A serine on a helix of the target, a DUF3211 domain-containing protein from Sulfolobaceae, lies where two loops of a nanobody binder meet. Its small, polar side chain sits among aliphatic neighbors, with charged residues toward the edges of the site.

Target sequence: MMVEEELLKPGEAQLKEMQPYIFDLIDQLNSILVQNEDLLTQNGLARRISVTLSIMTLHRYNPDIFMKEVWDDVLQILEELKKIPQVANQLNDLLADIEKLNELKKQSGI

Starting nanobody: ELQLVESGGGLVQAGGSLTVSCAASGRISDLILMGWSRQAPGKERELVAVITDDGTTRYADTVKGRFTISRDNAKNTLYLQMNSLKPEDTAMYYCAANLSTNPVGVYWGQGTQVTVSG

Predicted starting complex, target first:
């Protein structure tokens, strides 16, 4: 641990706290894709999820831009996944990350 | 192995235009997304524009209306046409690509410097 605390701008602590949840969110969504690839392909979602995962990965080190410019894509994918009964039971960890990130977004003011 | 090589960076006056290019070679058959990111000094890398294999494009709000991403599939070359450049567009511009077989793995080029003066 550093000896001195760095002064953070308003909302910056919440943005730094988002990063491990963003990384986990990417891992969880990728796991859902891999484990359900045939089903998601049949539902026309596999490619959309792959593209969304690629965009998420490109922004993973920049939480403010992630939440401003990528977050809606993530939420749209979630809503489509909920419509597939075989996948809906696998979403608990993904949902937990989404709820935490929404909480941090509100606290950060972005 | 997929390789990405950027070119076309340079010094340009505010209000000017510049096009940067990215040549993709090697394992290109499963490309699902290519894009441009930029990193200004002291800042985190940010995504500027992406294009999917079906031609769908997305832009950061900060560049909408000024930048155009395009891809020449015959040459496997990605372009970013940058118009109405501002000093805040000064950054190292990186080409990025993702493959369908591993969408969480990002291939990066070495970057090309764009500097906007004035």
């Amino acid at each position: 641990m550093m000896v001195e605390e760095e002064l953070l701008k308003p909302g910056e602590a919440q943005l730094k706290e988002m990063q491990p949840y963003i990384f986990d969110l990417i891992d969880q969504l990728n796991s859902i894709l891999v484990q359900n690839e045939d089903l998601l392909t049949q539902n026309g979602l596999a490619r959309r999820i792959s593209v969304t995962l690629s965009i998420m990965t490109l922004h993973r080190y920049n939480p403010d831009i992630f939440m401003k410019e990528v977050w809606d894509d993530v939420l749209q994918i979630l809503e489509e996944l909920k419509k597939i009964p075989q996948v809906a039971n696998q979403l608990n960890d993904l949902l937990a990350d989404i709820e935490k990130l929404n909480e941090l977004k509100k606290q950060s003011g972005i | 192995e997929l390789q990405l090589v950027e070119s076309g960076g340079g010094l340009v006056q505010a209000g000017g235009s510049l096009t940067v290019s990215c040549a993709a070679s090697g394992r290109i058959s499963d490309l699902i997304l290519m894009g441009w990111s930029r990193q200004a000094p002291g800042k985190e890398r940010e995504l500027v524009a992406v294009i999917t294999d079906d031609g769908t494009t997305r832009y950061a709000d900060t560049v909408k209306g000024r930048f155009t991403i395009s891809r020449d599939n015959a040459k496997n070359t990605l372009y970013l046409q940058m118009n109405s450049l501002k000093p805040e567009d000064t950054a190292m511009y990186y080409c990025a690509a993702n493959l369908s077989t591993n969408p969480v793995g990002v291939y990066w080029g070495q970057g090309t410097q764009v500097t906007v003066s004035g």

Numbering is sequential along each chain rather than following an antibody scheme, which makes that serine S54. Every structure and binding outcome here comes from calculation, not from experiment. Each design applies substitutions to the nanobody and is compared with the baseline, the best design up to that point.

## Design 1: N98Q

N98Q lengthens a CDR3 asparagine that rests against target S54. Predicted binding is weaker. The glutamine still touches only S54, so the extra methylene probably adds flexibility without earning a new contact.

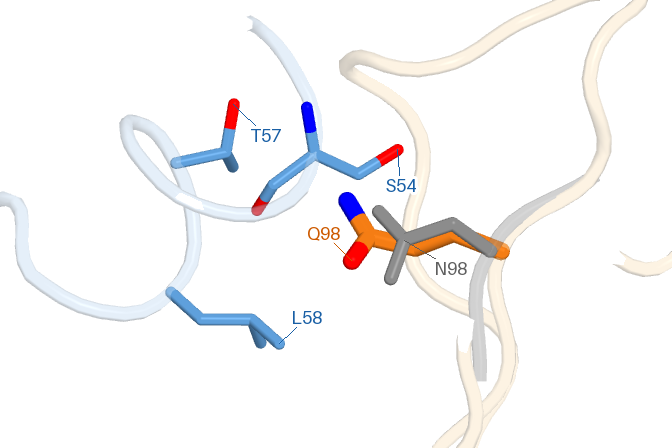
N98Q beside target S54, T57 and L58, with the old side chain in gray, the new one in orange and target residues in blue. These views use one predicted model apiece and draw its polar contacts as dashes; some don't hold up in repeat predictions, and the text doesn't count them.

## Design 2: L33I and D54S

L33I alters a CDR1 leucine lying against target S54 and I55, while D54S replaces a CDR2 aspartate salt-bridged to target R47. The pair is disfavored by the calculation. Isoleucine keeps both contacts, but the new serine only grazes R47. Losing the salt bridge is a plausible cause, though the two effects cannot be separated.

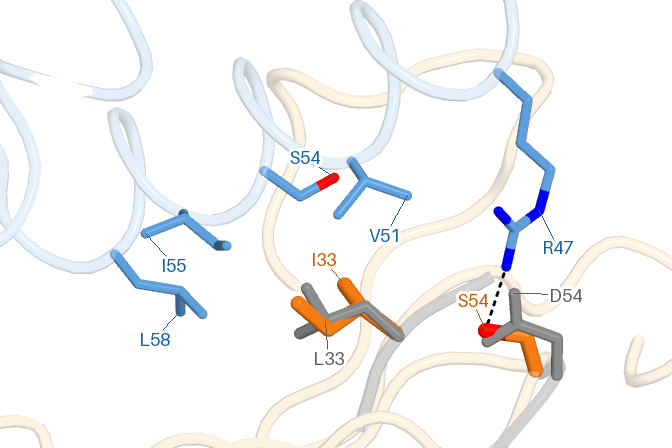
L33I and D54S with target R47, V51, S54, I55 and L58.

## Design 3: I32M

I32M puts an unbranched methionine in place of a CDR1 isoleucine that contacts target S50. Predicted affinity is essentially unchanged, and the baseline stays. Methionine reaches target V51 as well as S50, so an added contact need not bring a gain.

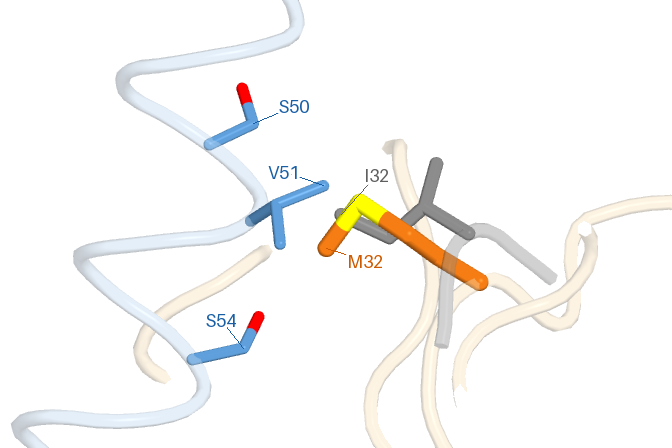
I32M near target S50, V51 and S54.

## Design 4: N98H

N98H exchanges the amide next to target S54 for an imidazole ring. This design is predicted to bind worse. Histidine hydrogen-bonds to the backbone and side chain of S54 and lies against S54, T57 and L58, while binder V104 loses target L53. The cost of burying a polar ring, or of disturbing the loop, may outweigh the new bonds.

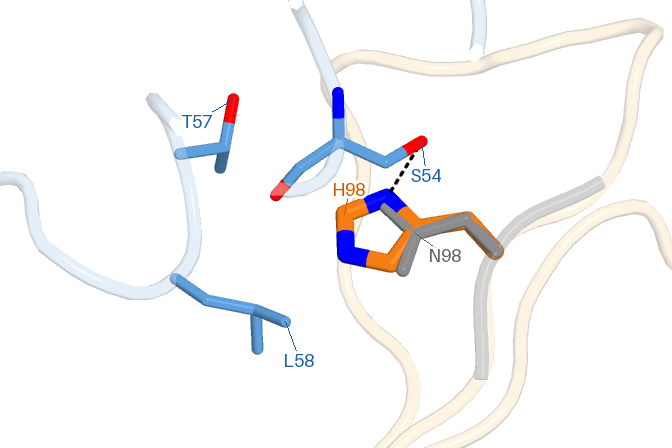
N98H alongside target S54, T57 and L58.

## Design 5: N98L and P103I

N98L and P103I change two CDR3 residues: the asparagine touching target S54, and a proline that sits against target S50 and L53 while its backbone hydrogen-bonds to S54. Predicted affinity decreases sharply. The calculation finds no reliable binding arrangement, so the new contacts cannot be read, and neither substitution can be blamed alone.

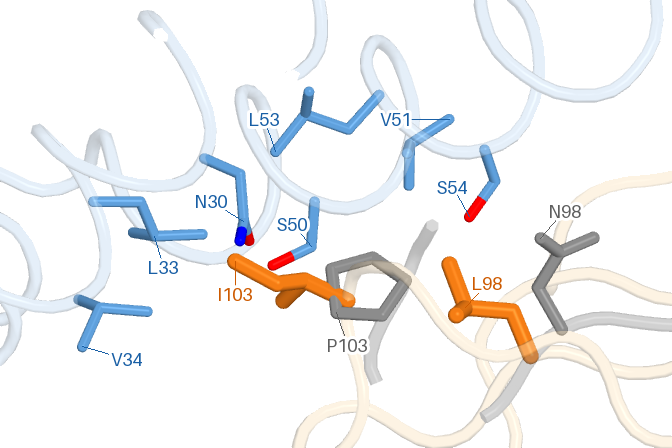
N98L and P103I with target residues including N30, S50, L53 and S54.

## Design 6: P103V

P103V alone replaces the proline that meets target S50, L53 and S54. Predicted binding holds about level, and the starting design remains the baseline. Valine preserves the packing against S50 and L53 and the backbone hydrogen bond to S54, presumably because it is nonpolar and close to proline in size.

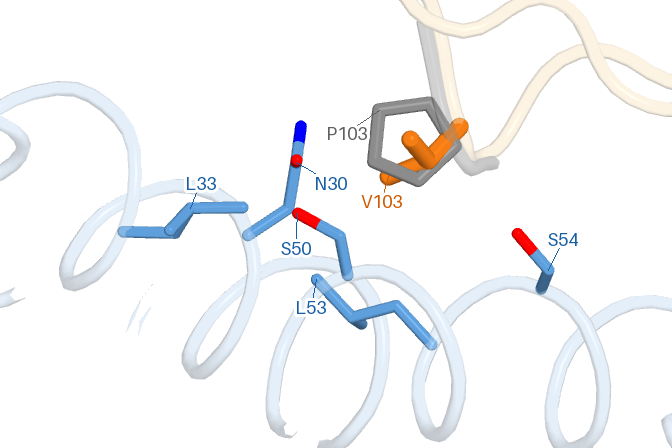
P103V among target N30, L33, S50, L53 and S54.

## Design 7: I32L

I32L moves the branch point of the CDR1 side chain that touches target S50. Predicted binding is much stronger, and this design becomes the baseline.

Leucine contacts target S50 and V51. Elsewhere, binder D61 gains a backbone hydrogen bond to target E69, and binder L33 loses target I55. Since methionine also reaches V51 without benefit, that contact alone cannot explain the gain. Leucine's shape may fit the helix better and let the nanobody settle differently.

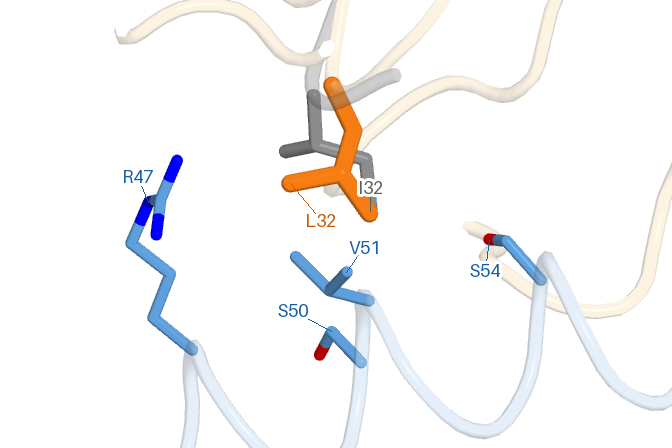
I32L with target R47, S50, V51 and S54.

## Design 8: N98G

N98G removes a side chain that, in the new baseline, both touches and hydrogen-bonds to target S54. The substitution is computed to be highly unfavorable. Glycine hardly reaches S54, and the bond from binder D61 to target E69 disappears. Having no side chain here probably leaves a gap and loosens CDR3.

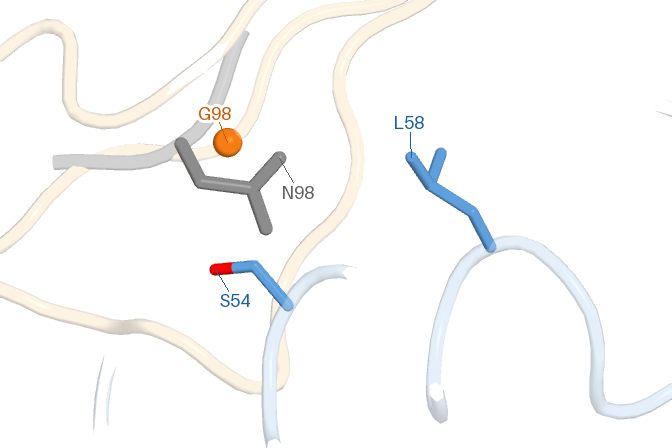
N98G near target S54 and L58.

## Design 9: V106K

V106K places a positive charge where a CDR3 valine leans on target L58. The design is predicted to bind far worse. Lysine contacts target T57 and L58 and hydrogen-bonds to the T57 backbone, but it also approaches target R60, which likely repels it. Although binder L33 gains packing, binder D61 and N98 lose their hydrogen bonds to target E69 and S54, respectively.

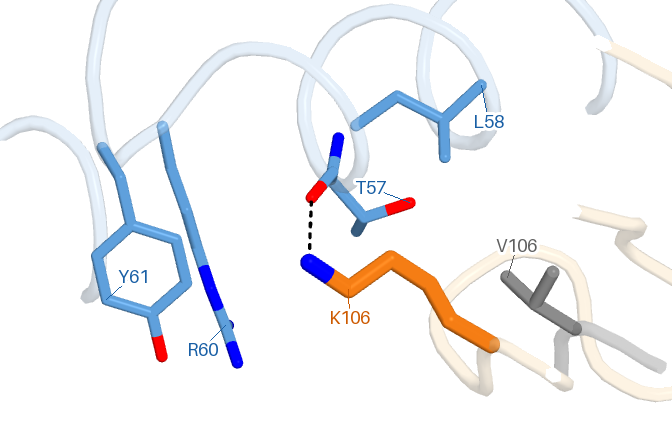
V106K beside target T57, L58, R60 and Y61.

## Design 10: R58Y and S100K

R58Y replaces a CDR2 arginine that touches target I55, hydrogen-bonds to the E69 backbone and forms a salt bridge with D73. S100K changes a CDR3 serine with no consistent target contact. Predicted affinity increases, and both substitutions join I32L in the baseline.

Tyrosine keeps only the I55 contact, the lysine finds no stable partner, and binder R45 gains a backbone hydrogen bond to target N62. An aromatic ring may suit the nonpolar I55 better than a flexible, charged chain does, but neither substitution is tested alone.

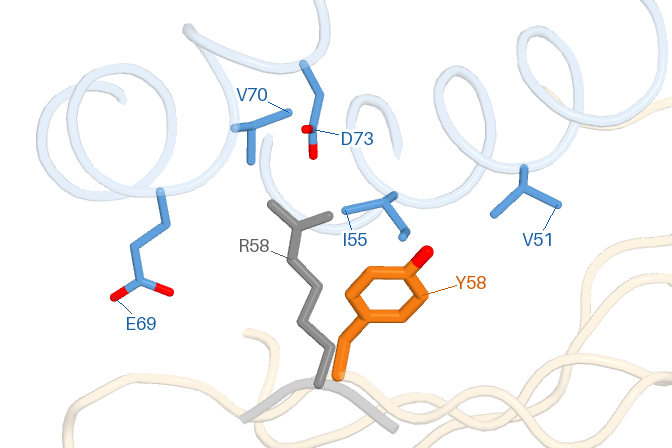
R58Y with target V51, I55, E69, V70 and D73.

## Design 11: P103T

P103T introduces a hydroxyl where proline meets target S50 and L53. It is strongly disfavored by the calculation. Threonine retains S50 and the backbone bond to S54 but loses L53. Binder N98 also loses its hydrogen bond, and binder Y58 shifts from target I55 to H59. Similarly shaped valine is tolerated in an earlier baseline, which suggests that polarity is the problem.

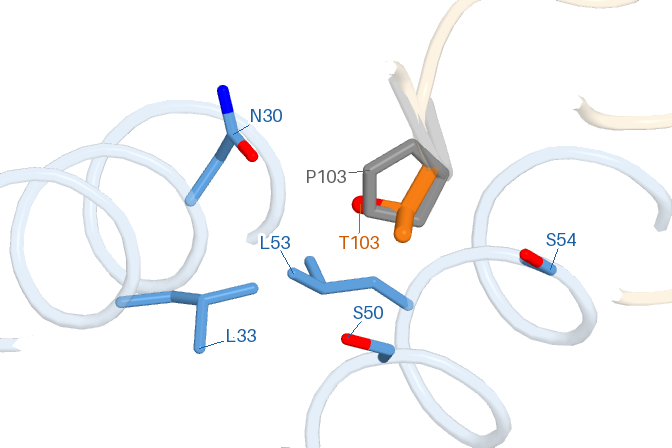
P103T among target N30, L33, S50, L53 and S54.

## Design 12: V104F

V104F enlarges a CDR3 valine nestled among target I26, N30 and L53. Predicted binding is much weaker. Phenylalanine keeps I26 and N30 but not L53, and binder framework residues E44, R45 and D61 each lose an interaction. The ring is probably too large for this recess and displaces the nanobody.

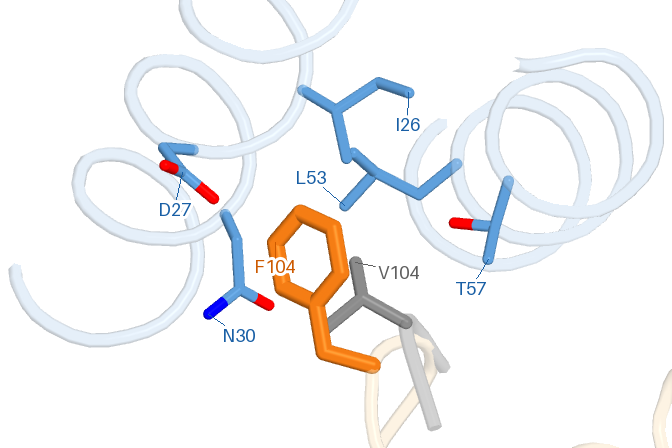
V104F with target I26, D27, N30, L53 and T57.

## Design 13: L33V

L33V shortens the CDR1 leucine resting on target S54. A large decrease in predicted affinity follows. Valine still touches S54, but binder E44, T52 and Y58 lose their packing against target Y61, V51 and I55, respectively. New contacts from binder Y58 and V106 apparently do not compensate. A shorter chain, branched near the backbone, may support the surrounding interface less well.

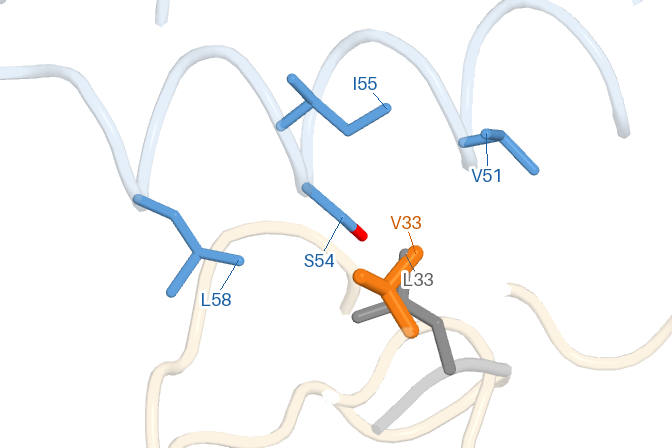
L33V near target V51, S54, I55 and L58.

## Design 14: N98F

N98F puts a phenyl ring in place of the amide that touches and hydrogen-bonds to target S54. The calculation favors this substitution, and it is carried into the baseline.

Phenylalanine spans target S54, T57 and L58, while binder V106 lets go of L58. Binder L33 gains target V51, and binder Y58 gains hydrogen bonds to target H59 and E69. Histidine covers the same three residues in an earlier baseline yet is disfavored, so this patch seems to reward a ring that is also nonpolar.

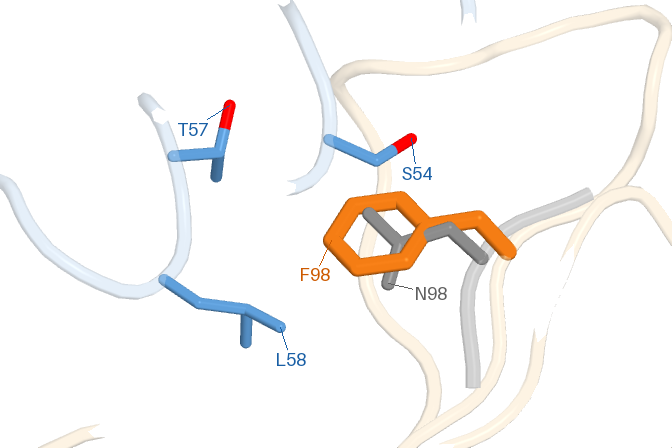
N98F alongside target S54, T57 and L58.

## Design 15: P103N

P103N brings an amide to the position where proline contacts target S50 and L53 and now makes two backbone hydrogen bonds with S54. The result is predicted to bind worse. Asparagine keeps the packing and adds hydrogen bonds to target N30 and S50, but the bond to the S54 backbone is gone, and binder V104 loses L53. The new bonds may only partly repay the burial of a polar group and a change in loop shape.

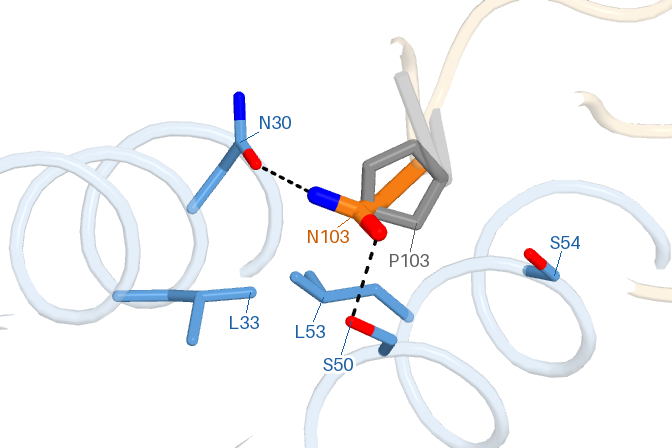
P103N among target N30, L33, S50, L53 and S54.

## Design 16: L33N

L33N swaps the leucine against target V51 and S54 for a polar residue of similar size. This is computed to be very unfavorable. Asparagine holds both contacts and adds a hydrogen bond to S54, but neighboring binder L32 loses target S50 and V51. The leucine at 33 likely helps position CDR1 as a whole.

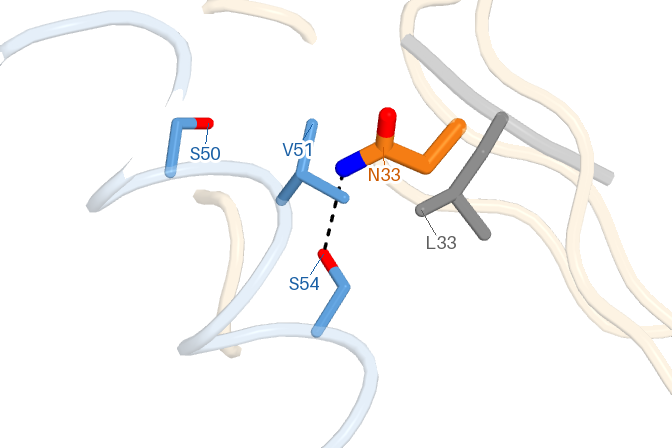
L33N beside target S50, V51 and S54.

## Design 17: P103W

P103W installs the largest side chain in place of the proline that engages target S50, L53 and S54. Predicted affinity decreases greatly. Tryptophan makes no lasting contact with the target, and binder V104 loses L53. The indole most likely cannot fit the space that proline occupies.

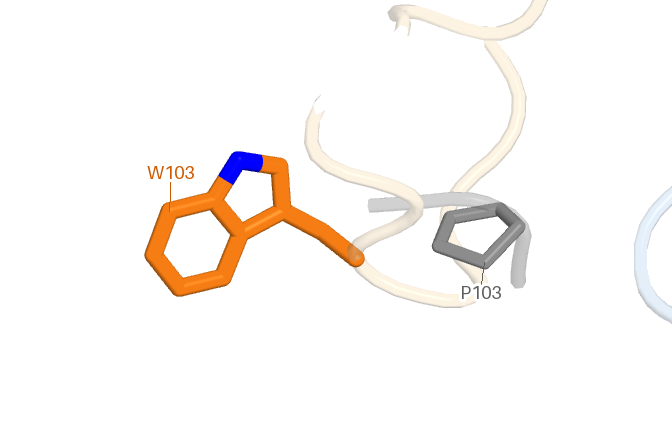
P103W with the old binder overlaid on the new pose, and no target residue near enough to be drawn.

## What the target wants from a binder

The best of the series is design 14, which carries I32L, R58Y, N98F and S100K. It is predicted to bind far better than the starting nanobody, and its interface is modelled with confidence.

Final sequence: ELQLVESGGGLVQAGGSLTVSCAASGRISDLLLMGWSRQAPGKERELVAVITDDGTTYYADTVKGRFTISRDNAKNTLYLQMNSLKPEDTAMYYCAAFLKTNPVGVYWGQGTQVTVSG

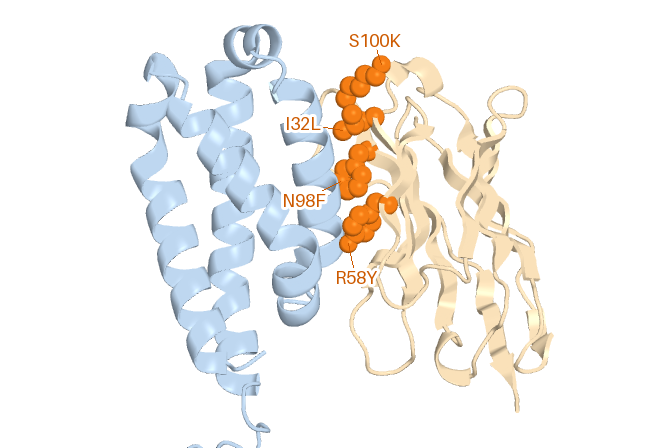
The final complex, with the target in pale blue, the binder in pale orange and the side chains that differ from the start as orange spheres.

The predictions favor closely fitted nonpolar side chains along the target helix from S50 to L58, even around the polar S54. In CDR1 that means leucines at binder positions 32 and 33. In CDR3 it means phenylalanine at 98, valine at 104 and a compact nonpolar residue at 103, either proline or, in the starting background, valine. The backbone at 103 supplies hydrogen bonding to target S54.

Around this core, the favored design pairs binder D53 and D54 with target R47, and binder D61 with target K68. Binder Y58 lies against target I55 and hydrogen-bonds to H59 and E69, while framework L47 and W108 cover target L58. These features appear in the model, though no single substitution tests them.

The calculations disfavor bulky aromatics at binder positions 103 and 104, polar replacements at 33 and 103, shortening at 33 or 98, and lysine at 106 near target R60. Extra hydrogen bonds are a poor guide here: H98, K106, N103 and N33 each add at least one, yet each costs contacts elsewhere and weakens predicted binding.